User: What surface does this minibinder cover on its target, a sucrose-phosphatase C-terminal domain-containing protein from Chloroflexota?

Target: MSERETDYGREIIELHEFFGRWFRGELENTDAVFARFADVIGDDFHIIAPDGTITRRADLMTGLRAGYQRQHDAKVWIENIHLRQRVGTIRIVTYEEWIERDGQPKGRVSTVVFQENNAMPNGLQWLHVHETWLPEA

Starting binder: GYRFGSNLTRDEREVLAELEATLRAILSGERERYLQPEGFEEFAGLALYHLFGFTRYSDDPAAIALAREARRVERRLAREIARRRR

Modelled complex:
């Protein structure tokens, strides 16, 4: 079963594909294009990095805009998407983000909290992400 | 200056060099330029891009140190801008 067959799988994969194209400069640098990210990130969104650093929506927006056409050397892909809980209109999903830039892939496991929202491309808005490093082999 | 290791990509080195140069300009007396909207946006973008780039992928100690210093300076400028709006 393709991980794109579920709405949460599509959203996770498509948004990370958007990041890749944005960083490689394969999309137009316009607000309309940037909205693919901006519109799905909730107003109170937080992401917690493996070192415990917390970043808010506004800082992510500033960082992503500055990243246009600045990263051609990294490959990022998604694996092992699992729906863990569904509570009313909230989805708790885990996935792995894998990064390879020098032949040695590194992985993070992430928990995302989605809000169902029909206005979103895949019906889901990002409320929170928490990531940890996957163990080294 | 910062001495970056050999395991950074060309893109990473380019962004880090730009960030270091901008940080130096701020600290050497061009601070007022970076309190204006355009200048602040330029610096804040470089200081926050690392969240998607080199510190997300790399454990180079000098890159991490530069990113942390730039972030501290970015926060300080943001607080000053907020103070001036009051």
């Amino acid at each position: 079963m393709s991980e794109r067959e579920t709405d949460y799988g599509r959203e996770i994969i498509e948004l990370h594909e958007f990041f890749g194209r944005w960083f490689r400069g394969e999309l137009e640098n316009t607000d309309a294009v940037f909205a693919r990210f901006a519109d799905v990130i909730g107003d109170d969104f937080h992401i917690i990095a493996p070192d415990g650093t917390i970043t808010r929506r506004a800082d992510l927006m500033t960082g992503l805009r500055a990243g246009y056409q600045r990263q051609h050397d990294a490959k990022v892909w998604i694996e092992n998407i699992h729906l863990r809980q569904r509570v009313g209109t909230i989805r708790i999903v885990t996935y792995e983000e894998w990064i390879e830039r020098d032949g040695q892939p590194k992985g993070r496991v992430s928990t995302v909290v989605f809000q169902e929202n029909n206005a979103m491309p895949n019906g889901l808005q990002w409320l929170h992400v928490h990531e940890t490093w996957l163990p080294e082999a | 200056g910062y001495r970056f290791g050999s395991n950074l990509t060309r893109d990473e080195r380019e962004v880090l060099a730009e960030l270091e140069a901008t940080l130096r300009a701020i600290l050497s007396g061009e601070r007022e330029r970076y309190l204006q909207p355009e200048g602040f946006e330029e610096f804040a973008g470089l200081a926050l891009y690392h969240l998607f780039g080199f510190t997300r992928y790399s454990d180079d100690p000098a890159a991490i140190a530069l990113a942390r210093e730039a972030r501290r300076v970015e926060r300080r400028l943001a607080r000053e801008i907020a103070r001036r709006r009051r």

Reply: It covers target F23, the helix around G63, the loop from R70 to D73, and strands bearing I99 and R108, mostly using its own first and third helices. All structures and outcomes here come from computation, and none has been checked by experiment.

User: What happens with the binder substitutions E12K and E18A?

Reply: These glutamates form salt bridges with target R101 and R70, respectively. The candidate is a far poorer predicted binder, with no reliable placement. Lysine probably repels R101, and alanine cannot pair with R70. The starting sequence remains the working design.

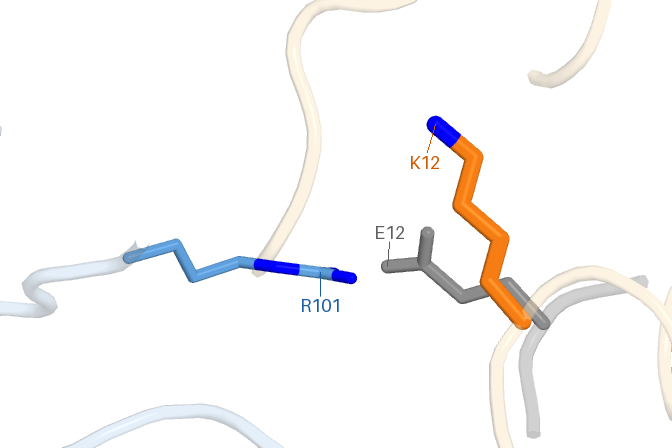
E12K near target R101, with the old side chain gray, the new one orange and the target blue. Only one of the repeated predictions is pictured each time, with dashes for its possible hydrogen bonds; the discussion ignores those that don't recur across predictions.

User: What about F52K with R56L?

Reply: F52 rests against target F23, L60, G63 and L64, while R56 pairs with target E97 and E131 and contacts R108. The modelled interface deteriorates. K52 lies against target T55 instead, and L56 only grazes R108. Lysine likely suits the hydrophobic patch poorly, though either substitution could contribute.

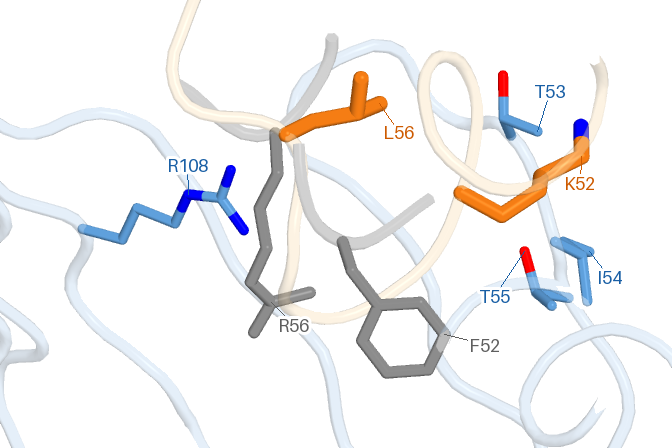
F52K and R56L near target T55 and R108, with the old binder overlaid on the new pose.

User: And E12L, E18A and Y57F?

Reply: Both arginine-paired glutamates change, along with a tyrosine touching target I99. This is predicted to impair binding severely. The binder shifts, and although F57 meets target I99, R101 and R108, neither L12 nor A18 keeps a stable contact. The missing salt bridges are plausible causes.

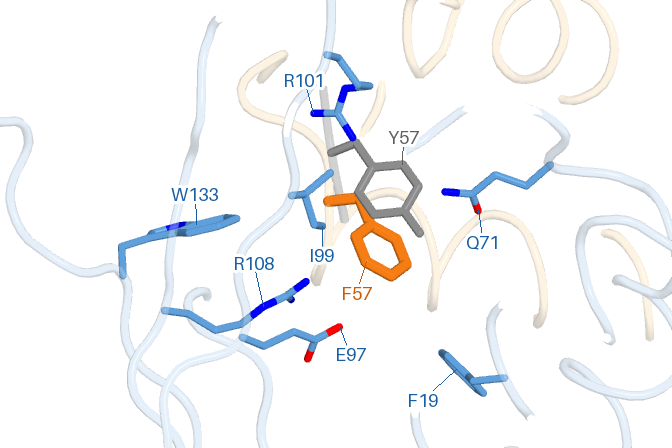
Y57F among target residues including I99, R101 and R108.

User: How does Y57F fare alongside D11Y?

Reply: Besides Y57's contact with target I99, this alters D11, which lines the target's R70–D73 loop and hydrogen-bonds to H72 and D73. Predicted binding is essentially unchanged, so the working design stays. Y11 keeps only target H72, while F57 adds target F23, Q71, A74 and R101. Gains may offset losses.

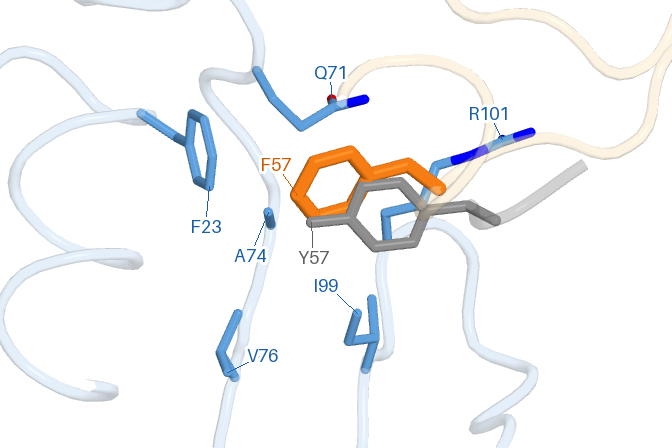
Y57F with target F23, Q71, A74, V76, I99 and R101.

User: What do L8I, G45Q and G53A do?

Reply: The originals make only glancing contacts: L8 with target R101, G45 with target T62, G63 and A66, and G53 with target Q71. The combination is computed to be highly unfavorable, and no dependable pose emerges. Such faint contacts do not explain why.

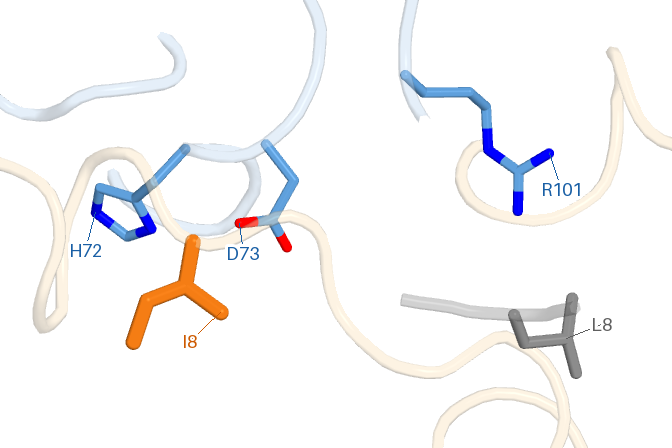
L8I near target H72, D73 and R101, overlaid on the earlier pose.

User: Suppose we take Y49E, R56F and Y57N?

Reply: Y49 lies across target F23, A66, G67 and R70 and hydrogen-bonds to Q71; R56 pairs with the target's glutamates, and Y57 touches its I99. The modelled interface deteriorates sharply. In a shifted pose, E49 retains just the Q71 bond, F56 makes little contact, and N57 moves to target K106 and W133. Losing aromatic coverage at 49 and 57 probably hurts.

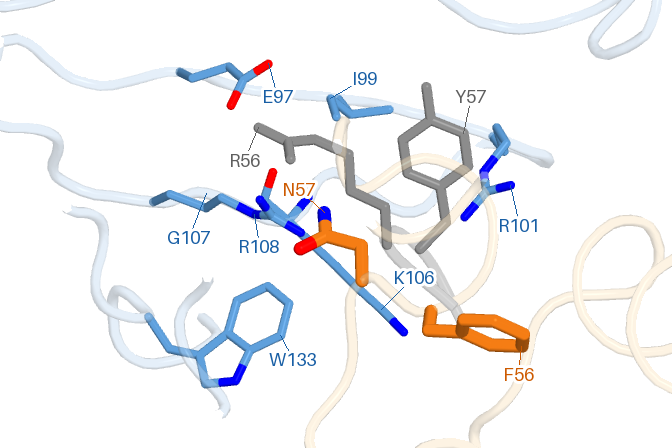
Y57N and R56F near target residues including I99, K106 and W133.

User: How about A44L, L46T and R71Y?

Reply: A44 brushes target T62, L46 skims target A66 and R70, and binder R71 forms a salt bridge with target D59. Predicted binding is greatly impaired, leaving the pose uncertain. Tyrosine cannot replace that charge pair, but its share of the effect is unknown.

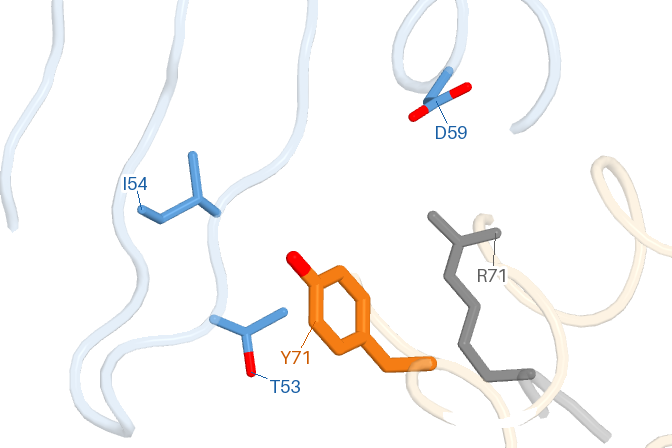
R71Y beside target T53, I54 and D59.

User: And E12Y, E18I and S58G?

Reply: The glutamates pair with target R101 and R70, and S58 lightly touches R101. This gives a much poorer predicted binder with no settled position. Removing both negative charges is again a likely cause, and glycine may loosen the binder's loop.

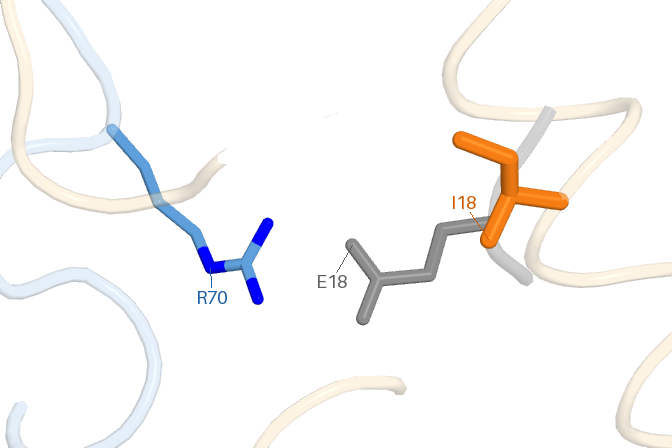
E18I near target R70, overlaid on the earlier pose.

User: What comes of A44M with F52Y?

Reply: A44 is marginal, near target T62, whereas F52 occupies the patch around target F23, L60 and L64. The pair is computed to be strongly unfavorable. M44 remains marginal, and Y52 keeps target L60 and meets T55 but leaves F23, G63 and L64. As with lysine, a polar tip may fit badly here.

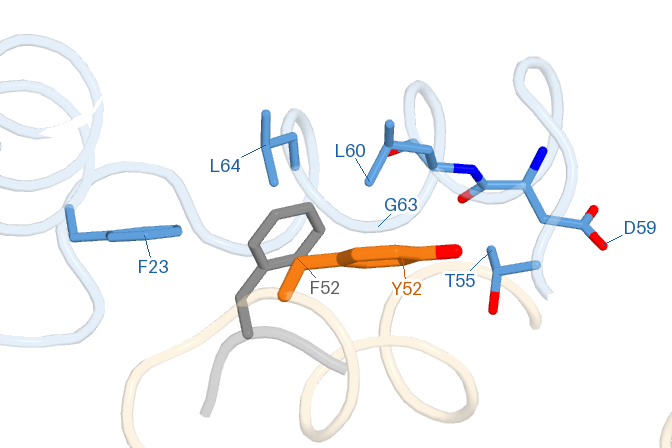
F52Y with target F23, T55, D59, L60, G63 and L64.

User: What about L8Q, R10K and R56Q?

Reply: L8 and R10 graze target R101 and D73, respectively, and R56 bridges to target E97 and E131. The candidate is a poorer predicted binder. Q8 hydrogen-bonds to target R101 and Q56 to R108, but K10 has no lasting contact, and the bridges disappear along with binder T9's bond to target D73. The new bonds apparently do not compensate.

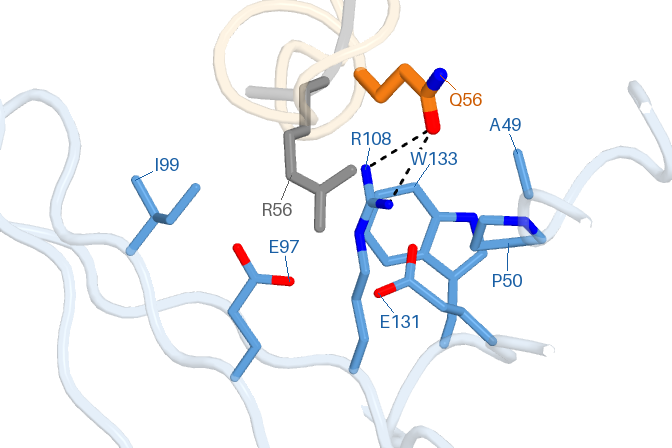
R56Q near target residues including E97, R108 and E131.

User: How do E18S, L46E and Y49N behave?

Reply: All three originals lie by target R70: E18 pairs with it, L46 brushes it, and Y49 covers it and the adjoining helix. The modelled interface deteriorates greatly, with no trustworthy pose. Losing a salt bridge and an aromatic ring together could explain this.

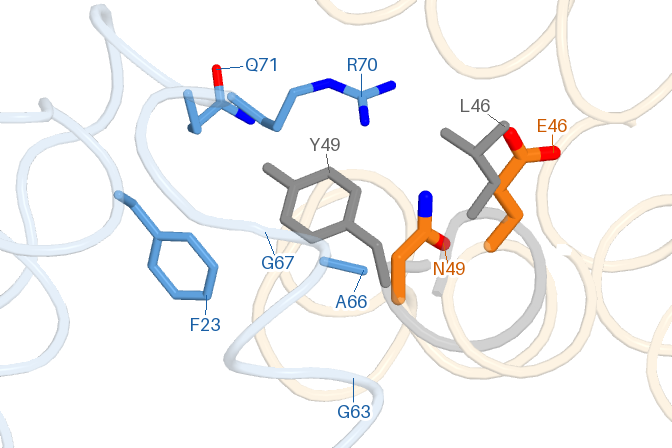
Y49N and L46E near target residues including F23, A66 and R70.

User: And L8M, D11E and E12L?

Reply: L8 skims target R101, D11 bonds to target H72, and E12 pairs with R101. These substitutions are predicted to impair binding heavily. None of the new residues holds a consistent contact. Since D11Y is tolerated in another combination, E12L is a reasonable suspect, though unproven.

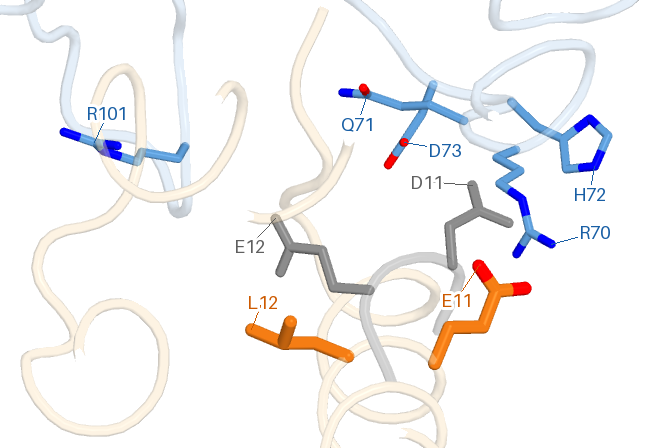
D11E and E12L near target R70 to D73 and R101.

User: What happens with E12P and L48I?

Reply: E12 pairs with target R101, and L48 sits against target D59 and T62. The result is a far poorer predicted binder that cannot be placed reliably. Proline removes the charge and may distort the first helix, while isoleucine's branching may fit less well.

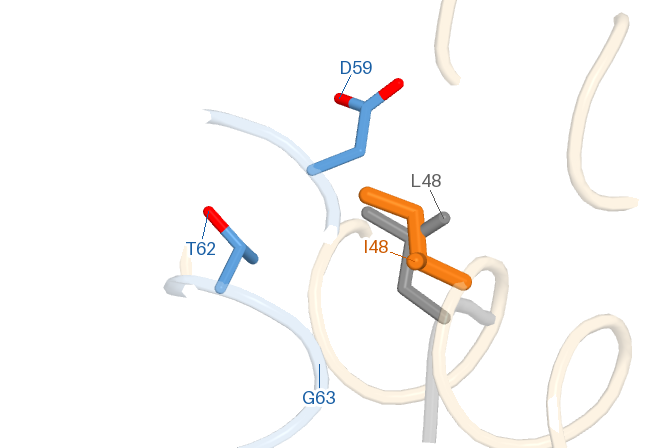
L48I beside target D59, T62 and G63.

User: How about Y49F, G53W and R56T?

Reply: Y49 covers the target helix and bonds to Q71, G53 hardly reaches that glutamine, and R56 pairs with target E97 and E131. The modelled interface improves greatly, and this becomes the working design.

F49 keeps the ring contacts and adds target G63. W53 lies against target F23, Q71 and I99, T56 retains a backbone hydrogen bond to target R108, and binder Y57 gains target F23. Tryptophan plausibly fills space that glycine leaves empty, although no substitution is isolated. The old hydroxyl and salt bridges appear dispensable in this combination.

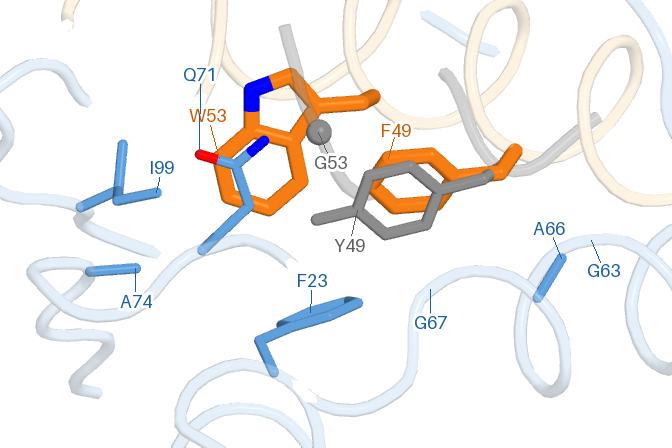
Y49F and G53W with target residues including F23, G63, Q71 and I99.

User: What do R3N and H50N do to that design?

Reply: Neither original residue has a persistent target contact. The pair is computed to be favorable and joins the working design. The asparagines make no stable contact either, but binder D11 gains target R70 and binder F49 gains target Q71. The effect may be indirect; the contacts leave its cause open.

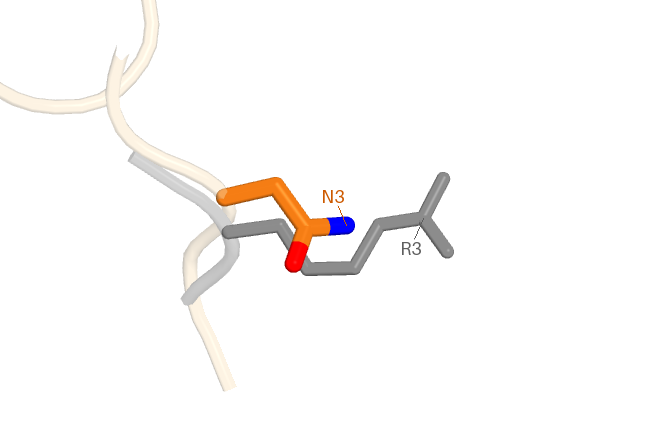
R3N, with no target residue close enough to be drawn.

User: And L48P with W53N?

Reply: L48 contacts target D59 and T62, and W53 spans target F23, Q71 and I99. Against the working design, this is predicted to impair binding drastically, so neither is kept. P48 touches target D59 and G63, while N53 only brushes Q71. Binder F52 also loses target L64, and binder Y57 loses target V76 and E97. Proline probably disturbs the helix, and asparagine seems too small to replace the ring.

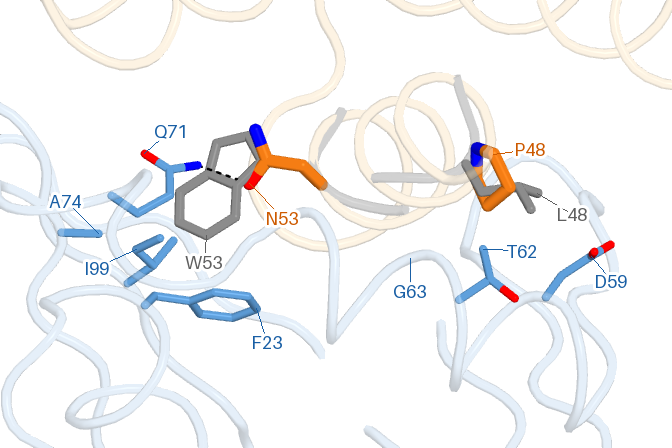
L48P and W53N near target residues including F23, D59, Q71 and I99.

User: Which design is best overall?

Reply: The one carrying R3N, Y49F, H50N, G53W and R56T. It is a far better predicted binder than the start, with a confidently modelled interface.

Final binder: GYNFGSNLTRDEREVLAELEATLRAILSGERERYLQPEGFEEFAGLALFNLFWFTTYSDDPAAIALAREARRVERRLAREIARRRR

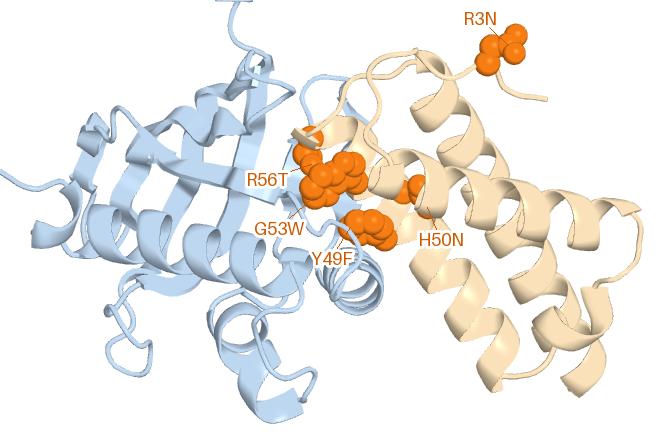
The final complex, with the target pale blue, the binder pale orange and the changed side chains as orange spheres.

User: What does this target want from a binder?

Reply: The predictions favor an aromatic face on the binder's third helix: F49 over target G63 to Q71, F52 against target L60 and L64, W53 between target F23 and I99, and a ring at 57 reaching I99. Binder L48 adjoins this face, and a small threonine can serve at 56.

Around it, they favor complementary charges: binder E12 and E18 opposite target R101 and R70, and binder R71 and R68 opposite target D59 and D51. Substitutions always come in groups, so individual contributions remain inferences. With that caution, the predictions argue against removing the glutamates at 12 and 18, putting proline in the contacting helices, adding a polar tip at 52, or replacing the rings at 49, 53 and 57 with smaller polar side chains.